# Mutating a helical minibinder against a Rhizobium LuxR-like protein

The target is a Rhizobium protein annotated as a transcription factor with a LuxR-like autoinducer-binding domain, and the sequence used here may be just one domain of it. The site is a largely hydrophobic stretch of β-strands, bordered by a helix and by loops that carry acidic side chains.

Target sequence: MKRRERAVGDCAEDAAFSPSQADGAGVSADDGKERLDAMAKLAGFDFSLLSAFPRGDRTAFTENRLISNWPQSLIGFYEAADLFYCSRLVTAMKRTIVPIFCEEGAFAGSAANRENRKLNVLFQMHGLKNTFAFTLHDADLKQYIFAFSGGCPAHARAGDGAALRLHGAPGQGFA

The starting binder has 66 residues and two helices.

Starting sequence: SRLDFILFIIAEMHELLFLLQVARKINNGDDDAVDAVVRRYREQNVVMRRYRRPALEEFERAEKRR

Modelled complex:
């Protein structure tokens, strides 16, 4: 396989080789994060998340989180809140394969609940207001969530060819 | 178009997911599974590129009518 032919020092451009990688693997976890972060920024979002899709026997946020650039304080608070499995985002993704745009509160539950309103304020204080998200399956048909969050979703909403009008998407309509 | 850009984002993230899965299979010593992963990714990528656009176009049309 071509991946098995990557040798130590195969990175020619000034890139730091991660010592945390096993010699035989050749794949850097930092490379995956860089690619995820770059795509979020290209799409107009400052924050990125790649997560396994939570299941009834694996509900915790940090059990499912694979790659993110969220502030560590926010990750810790959100893990303690234990709202990921029941969030508006996850709930909506169970009912549609269409990408979702959520203007606010994607990672919280119903806005009727005071704790969810407080959580939504905390996310907005960290700059995670709008969220664009979609799911993909890997080759073993396991499902994953990609979520890009920020304050301005220009690429997802701009006017003339609003290719994806997810504002008020089915996920928001469920809340 | 904006739809083309969104489909590009999704395709790039599907490739990322594939690369991460291959790395996991190799790290777990399951090298025989890598060929199956590559084959299945190619099949999924064809389906995604060919059929996801009409689904998003139909959703977009329904949203504009609301």
């Amino acid at each position: 396989m071509k991946r098995r032919e990557r040798a130590v020092g195969d990175c020619a451009e000034d890139a730091a080789f991660s010592p945390s990688q096993a010699d035989g693997a050749g794949v850097s976890a930092d490379d995956g994060k860089e690619r995820l972060d770059a795509m979020a920024k290209l799409a107009g979002f400052d924050f990125s998340l790649l997560s396994a899709f939570p299941r009834g026997d694996r509900t915790a946020f940090t059990e499912n989180r694979l790659i993110s650039n969220w502030p560590q304080s926010l990750i810790g608070f959100y893990e303690a809140a234990d709202l990921f499995y029941c969030s508006r985002l996850v709930t909506a993704m169970k009912r549609t394969i269409v990408p979702i745009f959520c203007e606010e509160g994607a990672f919280a539950g119903s806005a009727a609940n005071r704790e969810n309103r407080k959580l939504n304020v905390l996310f907005q204080m960290h700059g995670l207001k709008n969220t664009f998200a979609f799911t993909l399956h890997d080759a073993d048909l396991k499902q994953y969530i990609f979520a890009f969050s920020g304050g301005c979703p220009a690429h997802a909403r701009a006017g003339d060819g609003a290719a994806l009008r997810l504002h008020g998407a089915p996920g928001q309509g469920f809340a | 178009s904006r739809l083309d850009f969104i489909l590009f984002i999704i395709a790039e993230m599907h490739e990322l997911l594939f690369l991460l899965q291959v790395a996991r299979k190799i790290n777990n010593g399951d090298d025989d599974a890598v060929d199956a992963v590559v084959r299945r990714y190619r099949e999924q990528n064809v389906v995604m590129r060919r059929y996801r656009r009409p689904a998003l176009e139909e959703f977009e049309r329904a949203e504009k009518r609301r």

Every structure and outcome here reflects how a prediction model sees the interface, and none comes from an experiment. Each trial mutates the incumbent, the best design so far, and is compared with it. Mutations always refer to the binder.

## Trial 1

I10V+L20F+Q21K+F59L ranks far lower than the starting design. The variant has no reliable pose, so only the old contacts can guide us. Binder Q21 hydrogen-bonds to target D140 and the A139 backbone, a pattern lysine may not reproduce. Binder I10 and F59, which lie against target F134 and V98/L164 respectively, both shrink. Any of these could contribute.

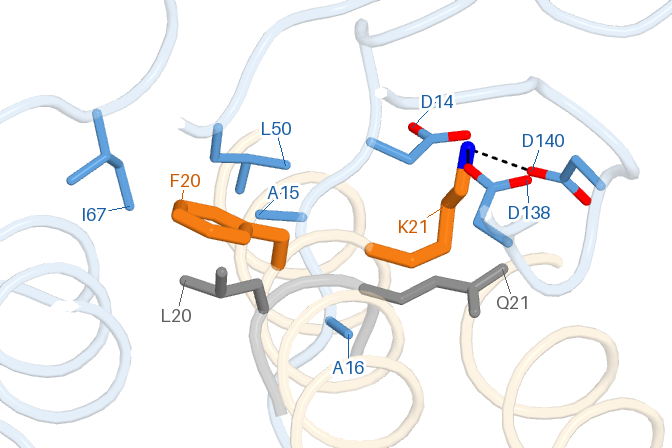
Q21K and L20F near target L50, I67, D138 and D140, with old side chains gray, new ones orange and target residues blue. Each close-up shows one of several predicted models, with close polar atoms joined by dashes; the text follows the consensus of the predictions, so the two can differ.

## Trial 2

I6V+I9L+M13S scores below the incumbent. In a shifted pose, binder V6 still meets target F132, and L9 adds target A43 and F132 to its contacts. At binder position 13, methionine spans target M39, F134, F146 and F148, whereas serine retains only F134 and F146. A short polar side chain in this hydrophobic patch is a plausible cost.

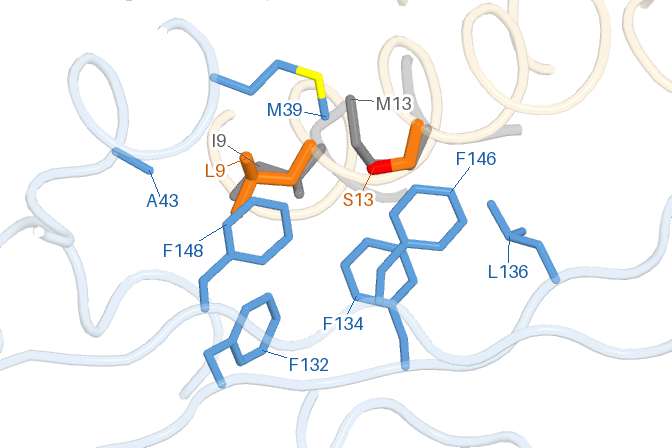
M13S and I9L with target M39, F132, F134, F146 and F148.

## Trial 3

R2F+L17I+I26L+D35L is predicted to bind much more weakly. Of these positions, only 17 in the first helix is firmly engaged, and isoleucine there loses target L136. The pose moves, taking binder I9 and M13 off target F148 and binder V37 off target A139. Branching close to the backbone may fit poorly at 17, though the mutation is not tested alone.

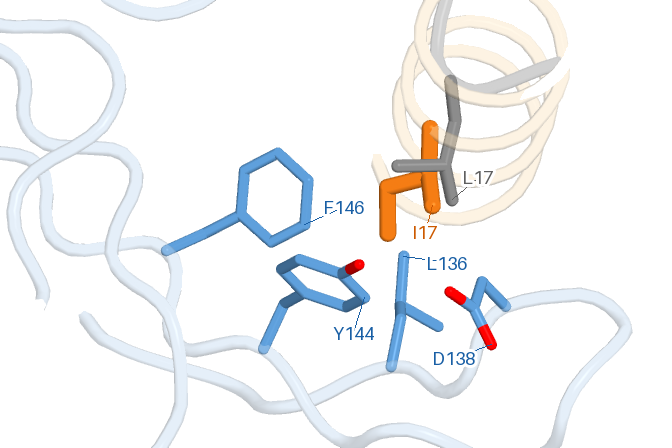
L17I with target L136, D138, Y144 and F146, the old binder superposed on the new pose.

## Trial 4

With M13W+V34I+R40I+Q44H, the design ranks far lower. The binder docks differently, and its W13 meets only target L136, suggesting that the rigid indole cannot fit where methionine does. The second helix also gives up its polar links: binder R40's salt bridge to target D140, and the hydrogen bonds from binder R40 and Q44 to the neighboring target backbone.

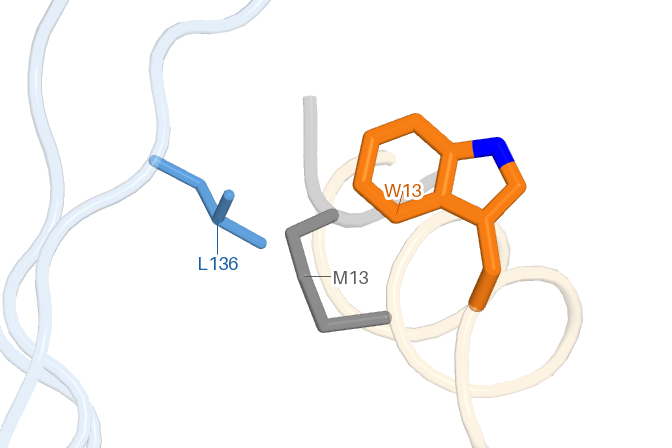
M13W beside target L136, the old binder superposed on the new pose.

## Trial 5

I6F+I9Y+L56T is greatly inferior by the score, and no dependable pose emerges. In the incumbent, binder I6 rests on target F132 and binder I9 on target M39, F134 and F148, so two new rings may crowd this region. Threonine also puts a hydroxyl where binder L56 covers target P99.

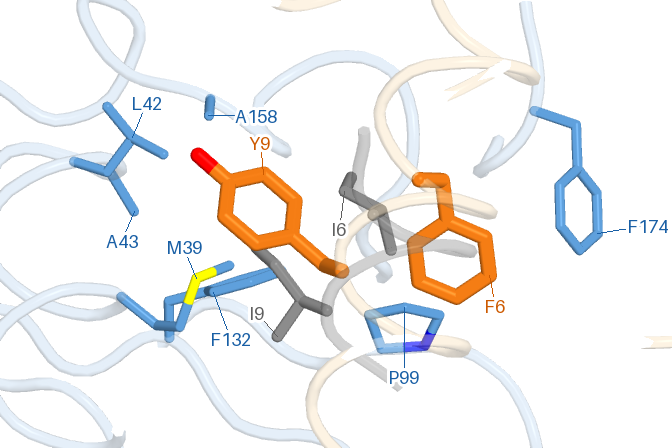
I9Y and I6F near target M39, L42, A43, P99 and F132.

## Trial 6

R24A+Y51K+R52V+F59Y ranks higher, and all four mutations are carried forward. Binder F59 lay on target V98 and L164; the tyrosine instead contacts target L166 and hydrogen-bonds to the R165 backbone. A ring tipped with a hydroxyl plausibly suits this strand edge, but the credit cannot be separated. Binder K51 and V52 only graze the loop around target I97, and A24 has no stable contact.

As the pose adjusts, binder I10 gains target P99 and binder L56 gains target L166, while binder I6 and I9 leave target F132 and F148, respectively.

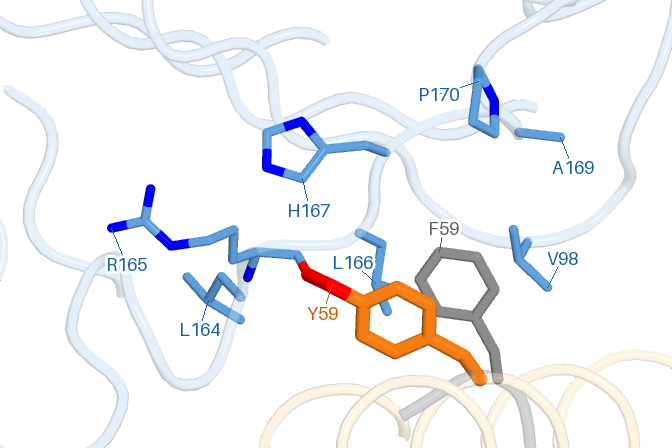
F59Y with target V98, L164, R165 and L166.

## Trial 7

I9M+R40L+K51R is predicted to diminish binding relative to the new incumbent. Binder M9 trades target F134 for A43, F132 and F148, and binder I10 slips off target P99. Leucine at binder position 40 still touches target A139 but cannot form the salt bridge to D140. That lost charge pair may outweigh the wider reach of methionine.

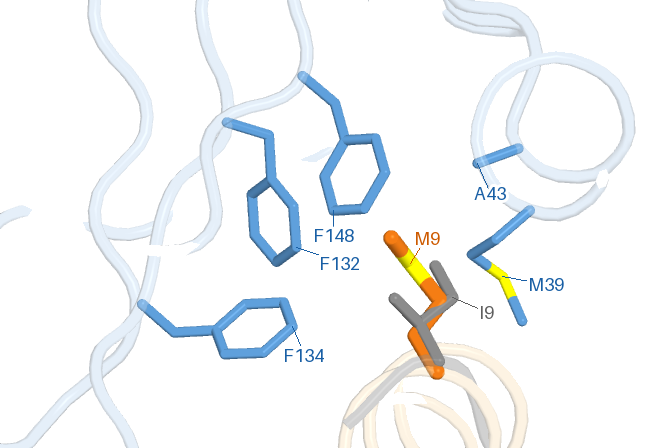
I9M with target M39, A43, F132, F134 and F148, the old binder superposed on the new pose.

## Trial 8

I6A+L16I+I26V+K51A scores far below the incumbent. Alanine at binder position 6 loses target L164, and isoleucine at 16 keeps target R35 but loses L36. Positions 26 and 51 had little contact to give up, so thinner hydrophobic packing along the first helix is the likelier explanation.

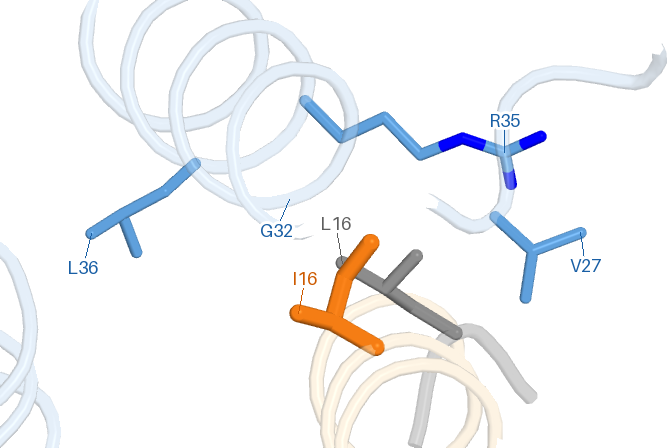
L16I beside target V27, G32, R35 and L36.

## Trial 9

Predicted binding is much weaker for I10T+H14Y+A23W+K25V. Binder W23 does gain contacts, lying on target V27 and S28 and hydrogen-bonding to the V27 backbone, and Y14 retains target L136. However, binder T10 loses target P99, and V25 abandons lysine's salt bridge to target D140. The gains on the flanking loop apparently do not offset these losses and the accompanying shift in pose.

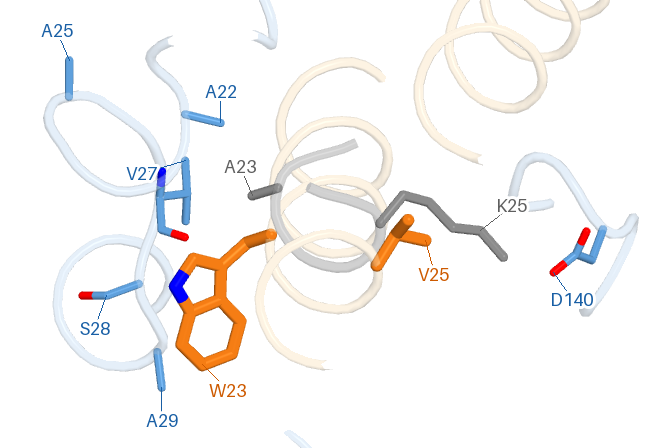
A23W and K25V with target V27, S28 and D140.

## Trial 10

L16I+F18Y+A55V+L56Y ranks far lower. Binder I16 again loses target L36, which strengthens the suspicion that leucine's shape matters there. Binder Y18 has no stable partner, V55 keeps target V98, and Y56 adds target L164 to P99 and L166. The bulkier second helix may drive the shift in pose, but the contacts do not fully explain so large a drop.

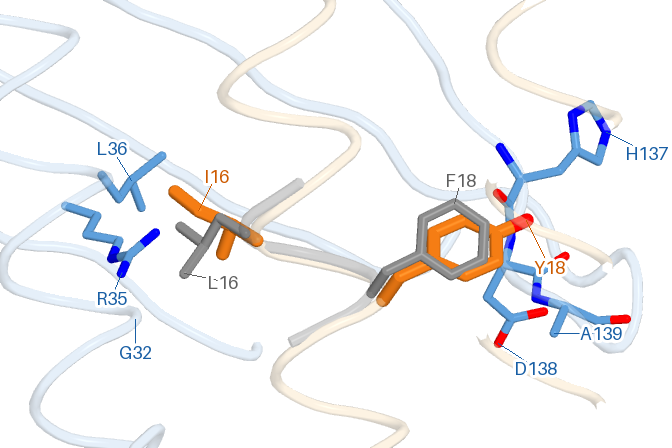
L16I and F18Y with target R35, L36, H137, D138 and A139, the old binder superposed on the new pose.

## Trial 11

F5A+M13S+A23K is inferior by the score. Removing the ring at binder position 5 uncovers target L42 and A43, and binder S13 once more fails to reach target M39 and F148. Binder K23 gains target S28 and a salt bridge to D31, but a peripheral charge pair seems a poor exchange for that hydrophobic burial.

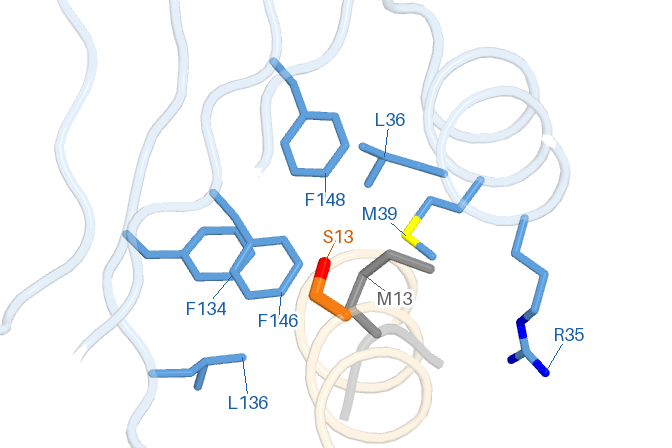
M13S with target M39, F134, F146 and F148.

## Trial 12

I9L+Y41F+V46P is predicted to bind more tightly and becomes the incumbent. Binder L9 keeps target M39 and F134 and adds F132 and F148. In the adjusted pose, binder R2, I6 and I10 gain target G161, F132 and L136, respectively, while binder L56 leaves target L166.

Leucine branches farther from the backbone than isoleucine and may nest better among the rings. Binder F41 and P46 make no stable target contact, although they could act through the fold. I9L also appeared in the lower-ranked trial 2, where I6V and M13S may have masked a benefit.

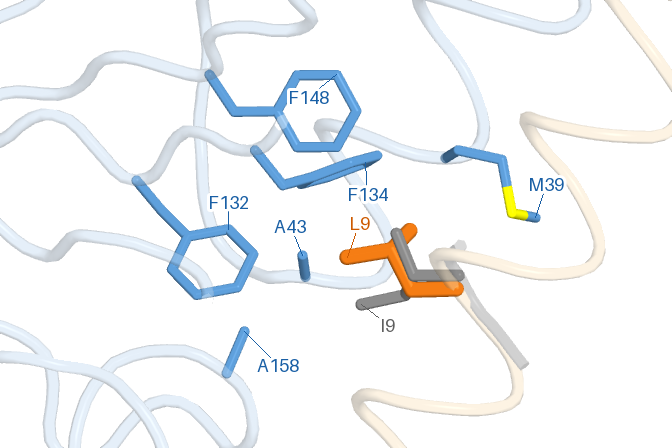
I9L among target M39, F132, F134 and F148.

## Trial 13

I6Q+L20V+Q21R+R40K scores far below this incumbent, and its placement is uncertain. Glutamine brings a polar group to where binder I6 meets target F132 and A162, and valine shortens binder L20's contact with target F17. Replacing binder Q21 and R40 alters both polar partners of target D140; keeping a positive charge at 40 does not rescue the combination.

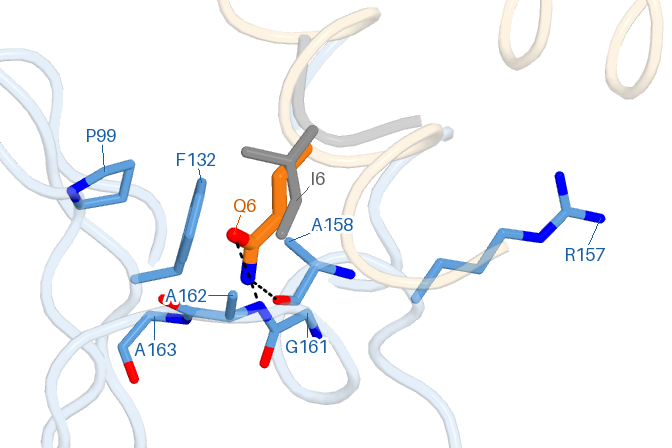
I6Q near target P99, F132, G161 and A162.

## Trial 14

M13S+E15D+A62R is predicted to diminish binding sharply. No pose can be trusted here. Binder E15 only brushes target R35 and binder A62 has no stable contact, so suspicion falls on the loss of the central methionine. All three variants containing M13S rank lower, though each carries other changes.

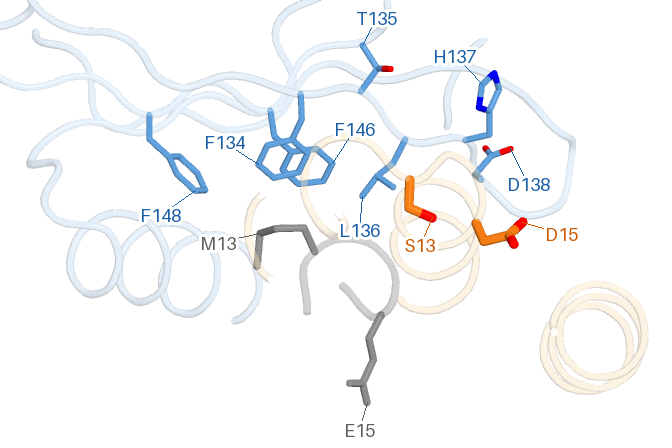
M13S and E15D with target F134, L136, F146 and F148, the variant superposed on the earlier design's pose.

## Trial 15

A24Y+N27D+R40E+L56Y ranks far lower. Binder Y24 and D27 lose their contacts with the target's Q21, including asparagine's hydrogen bond to its backbone. Binder E40 replaces the salt bridge to target D140 with a like charge, probably a repulsive one. Binder Y56 loses target P99 and only skims V98. With the pose displaced, binder H14 also loses its hydrogen bond to the target H137 backbone.

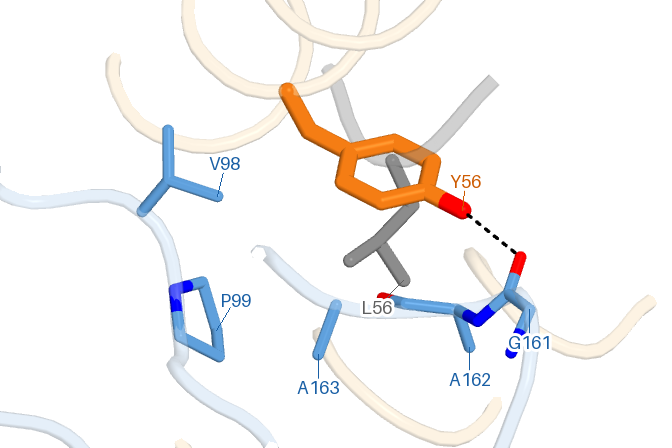
L56Y near target V98, P99, A162 and A163.

## Trial 16

L9A+I10L+L56I is far inferior by the score, with no credible pose. Alanine is presumably too small to replace binder L9 among target M39, F132, F134 and F148. The other two swaps keep their size but change shape at binder positions that both contact target P99, so they may contribute as well.

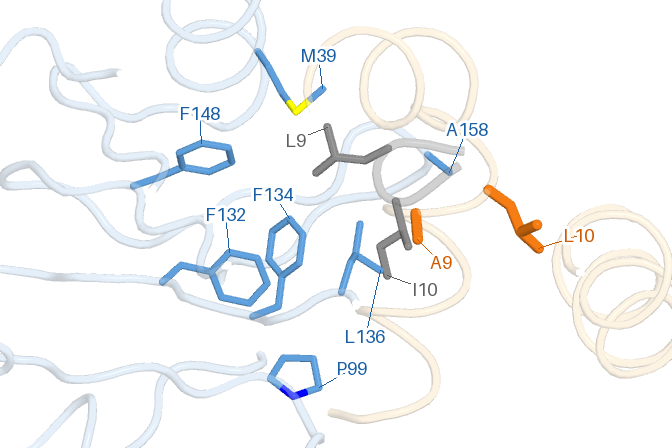
L9A and I10L with target M39, P99, F132, F134, L136 and F148.

## The resulting design

The best design is that of trial 12, carrying I9L+R24A+Y41F+V46P+Y51K+R52V+F59Y. It ranks far higher than the start, and its interface is predicted with confidence.

Final sequence: SRLDFILFLIAEMHELLFLLQVAAKINNGDDDAVDAVVRRFREQNPVMRRKVRPALEEYERAEKRR

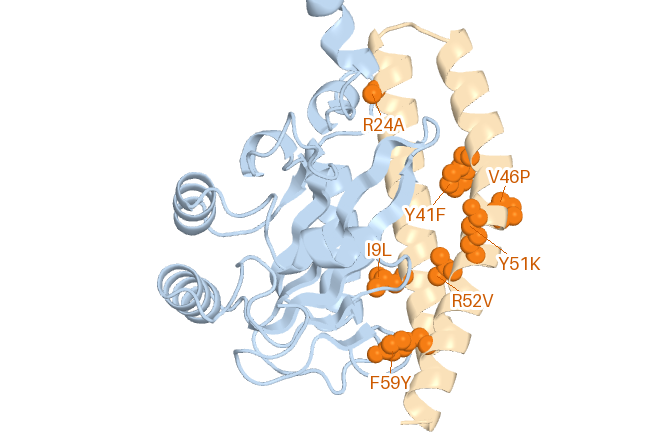
The final complex, with the target pale blue, the binder pale orange and side chains that differ from the start as orange spheres.

## What this target wants

Because mutations always come in groups, these preferences are inferences. The predictions favor a closely fitted hydrophobic face on the binder's first helix. Its center is L9 and the flexible M13, against target M39, F134 and F148. Binder F5 covers target L42 and A43, binder I6 and I10 meet target F132 and F134, and binder leucines 16 and 17 reach target L36 and L136.

Around target A139 and D140, the predictions favor glutamine at binder position 21 and arginine at 40, supported by a hydrogen bond from binder Q44. Farther along the second helix, they favor leucine at 56 against target V98 and P99, and tyrosine at 59 bonding to the target R165 backbone.

The changes to avoid, by these predictions, are small or polar replacements on the hydrophobic face, large rings at binder positions 6, 9, 13 and 56, isoleucine at 16 or 17, and the loss or reversal of the charge at 40. New contacts at the rim never make up for a weakened center in these variants.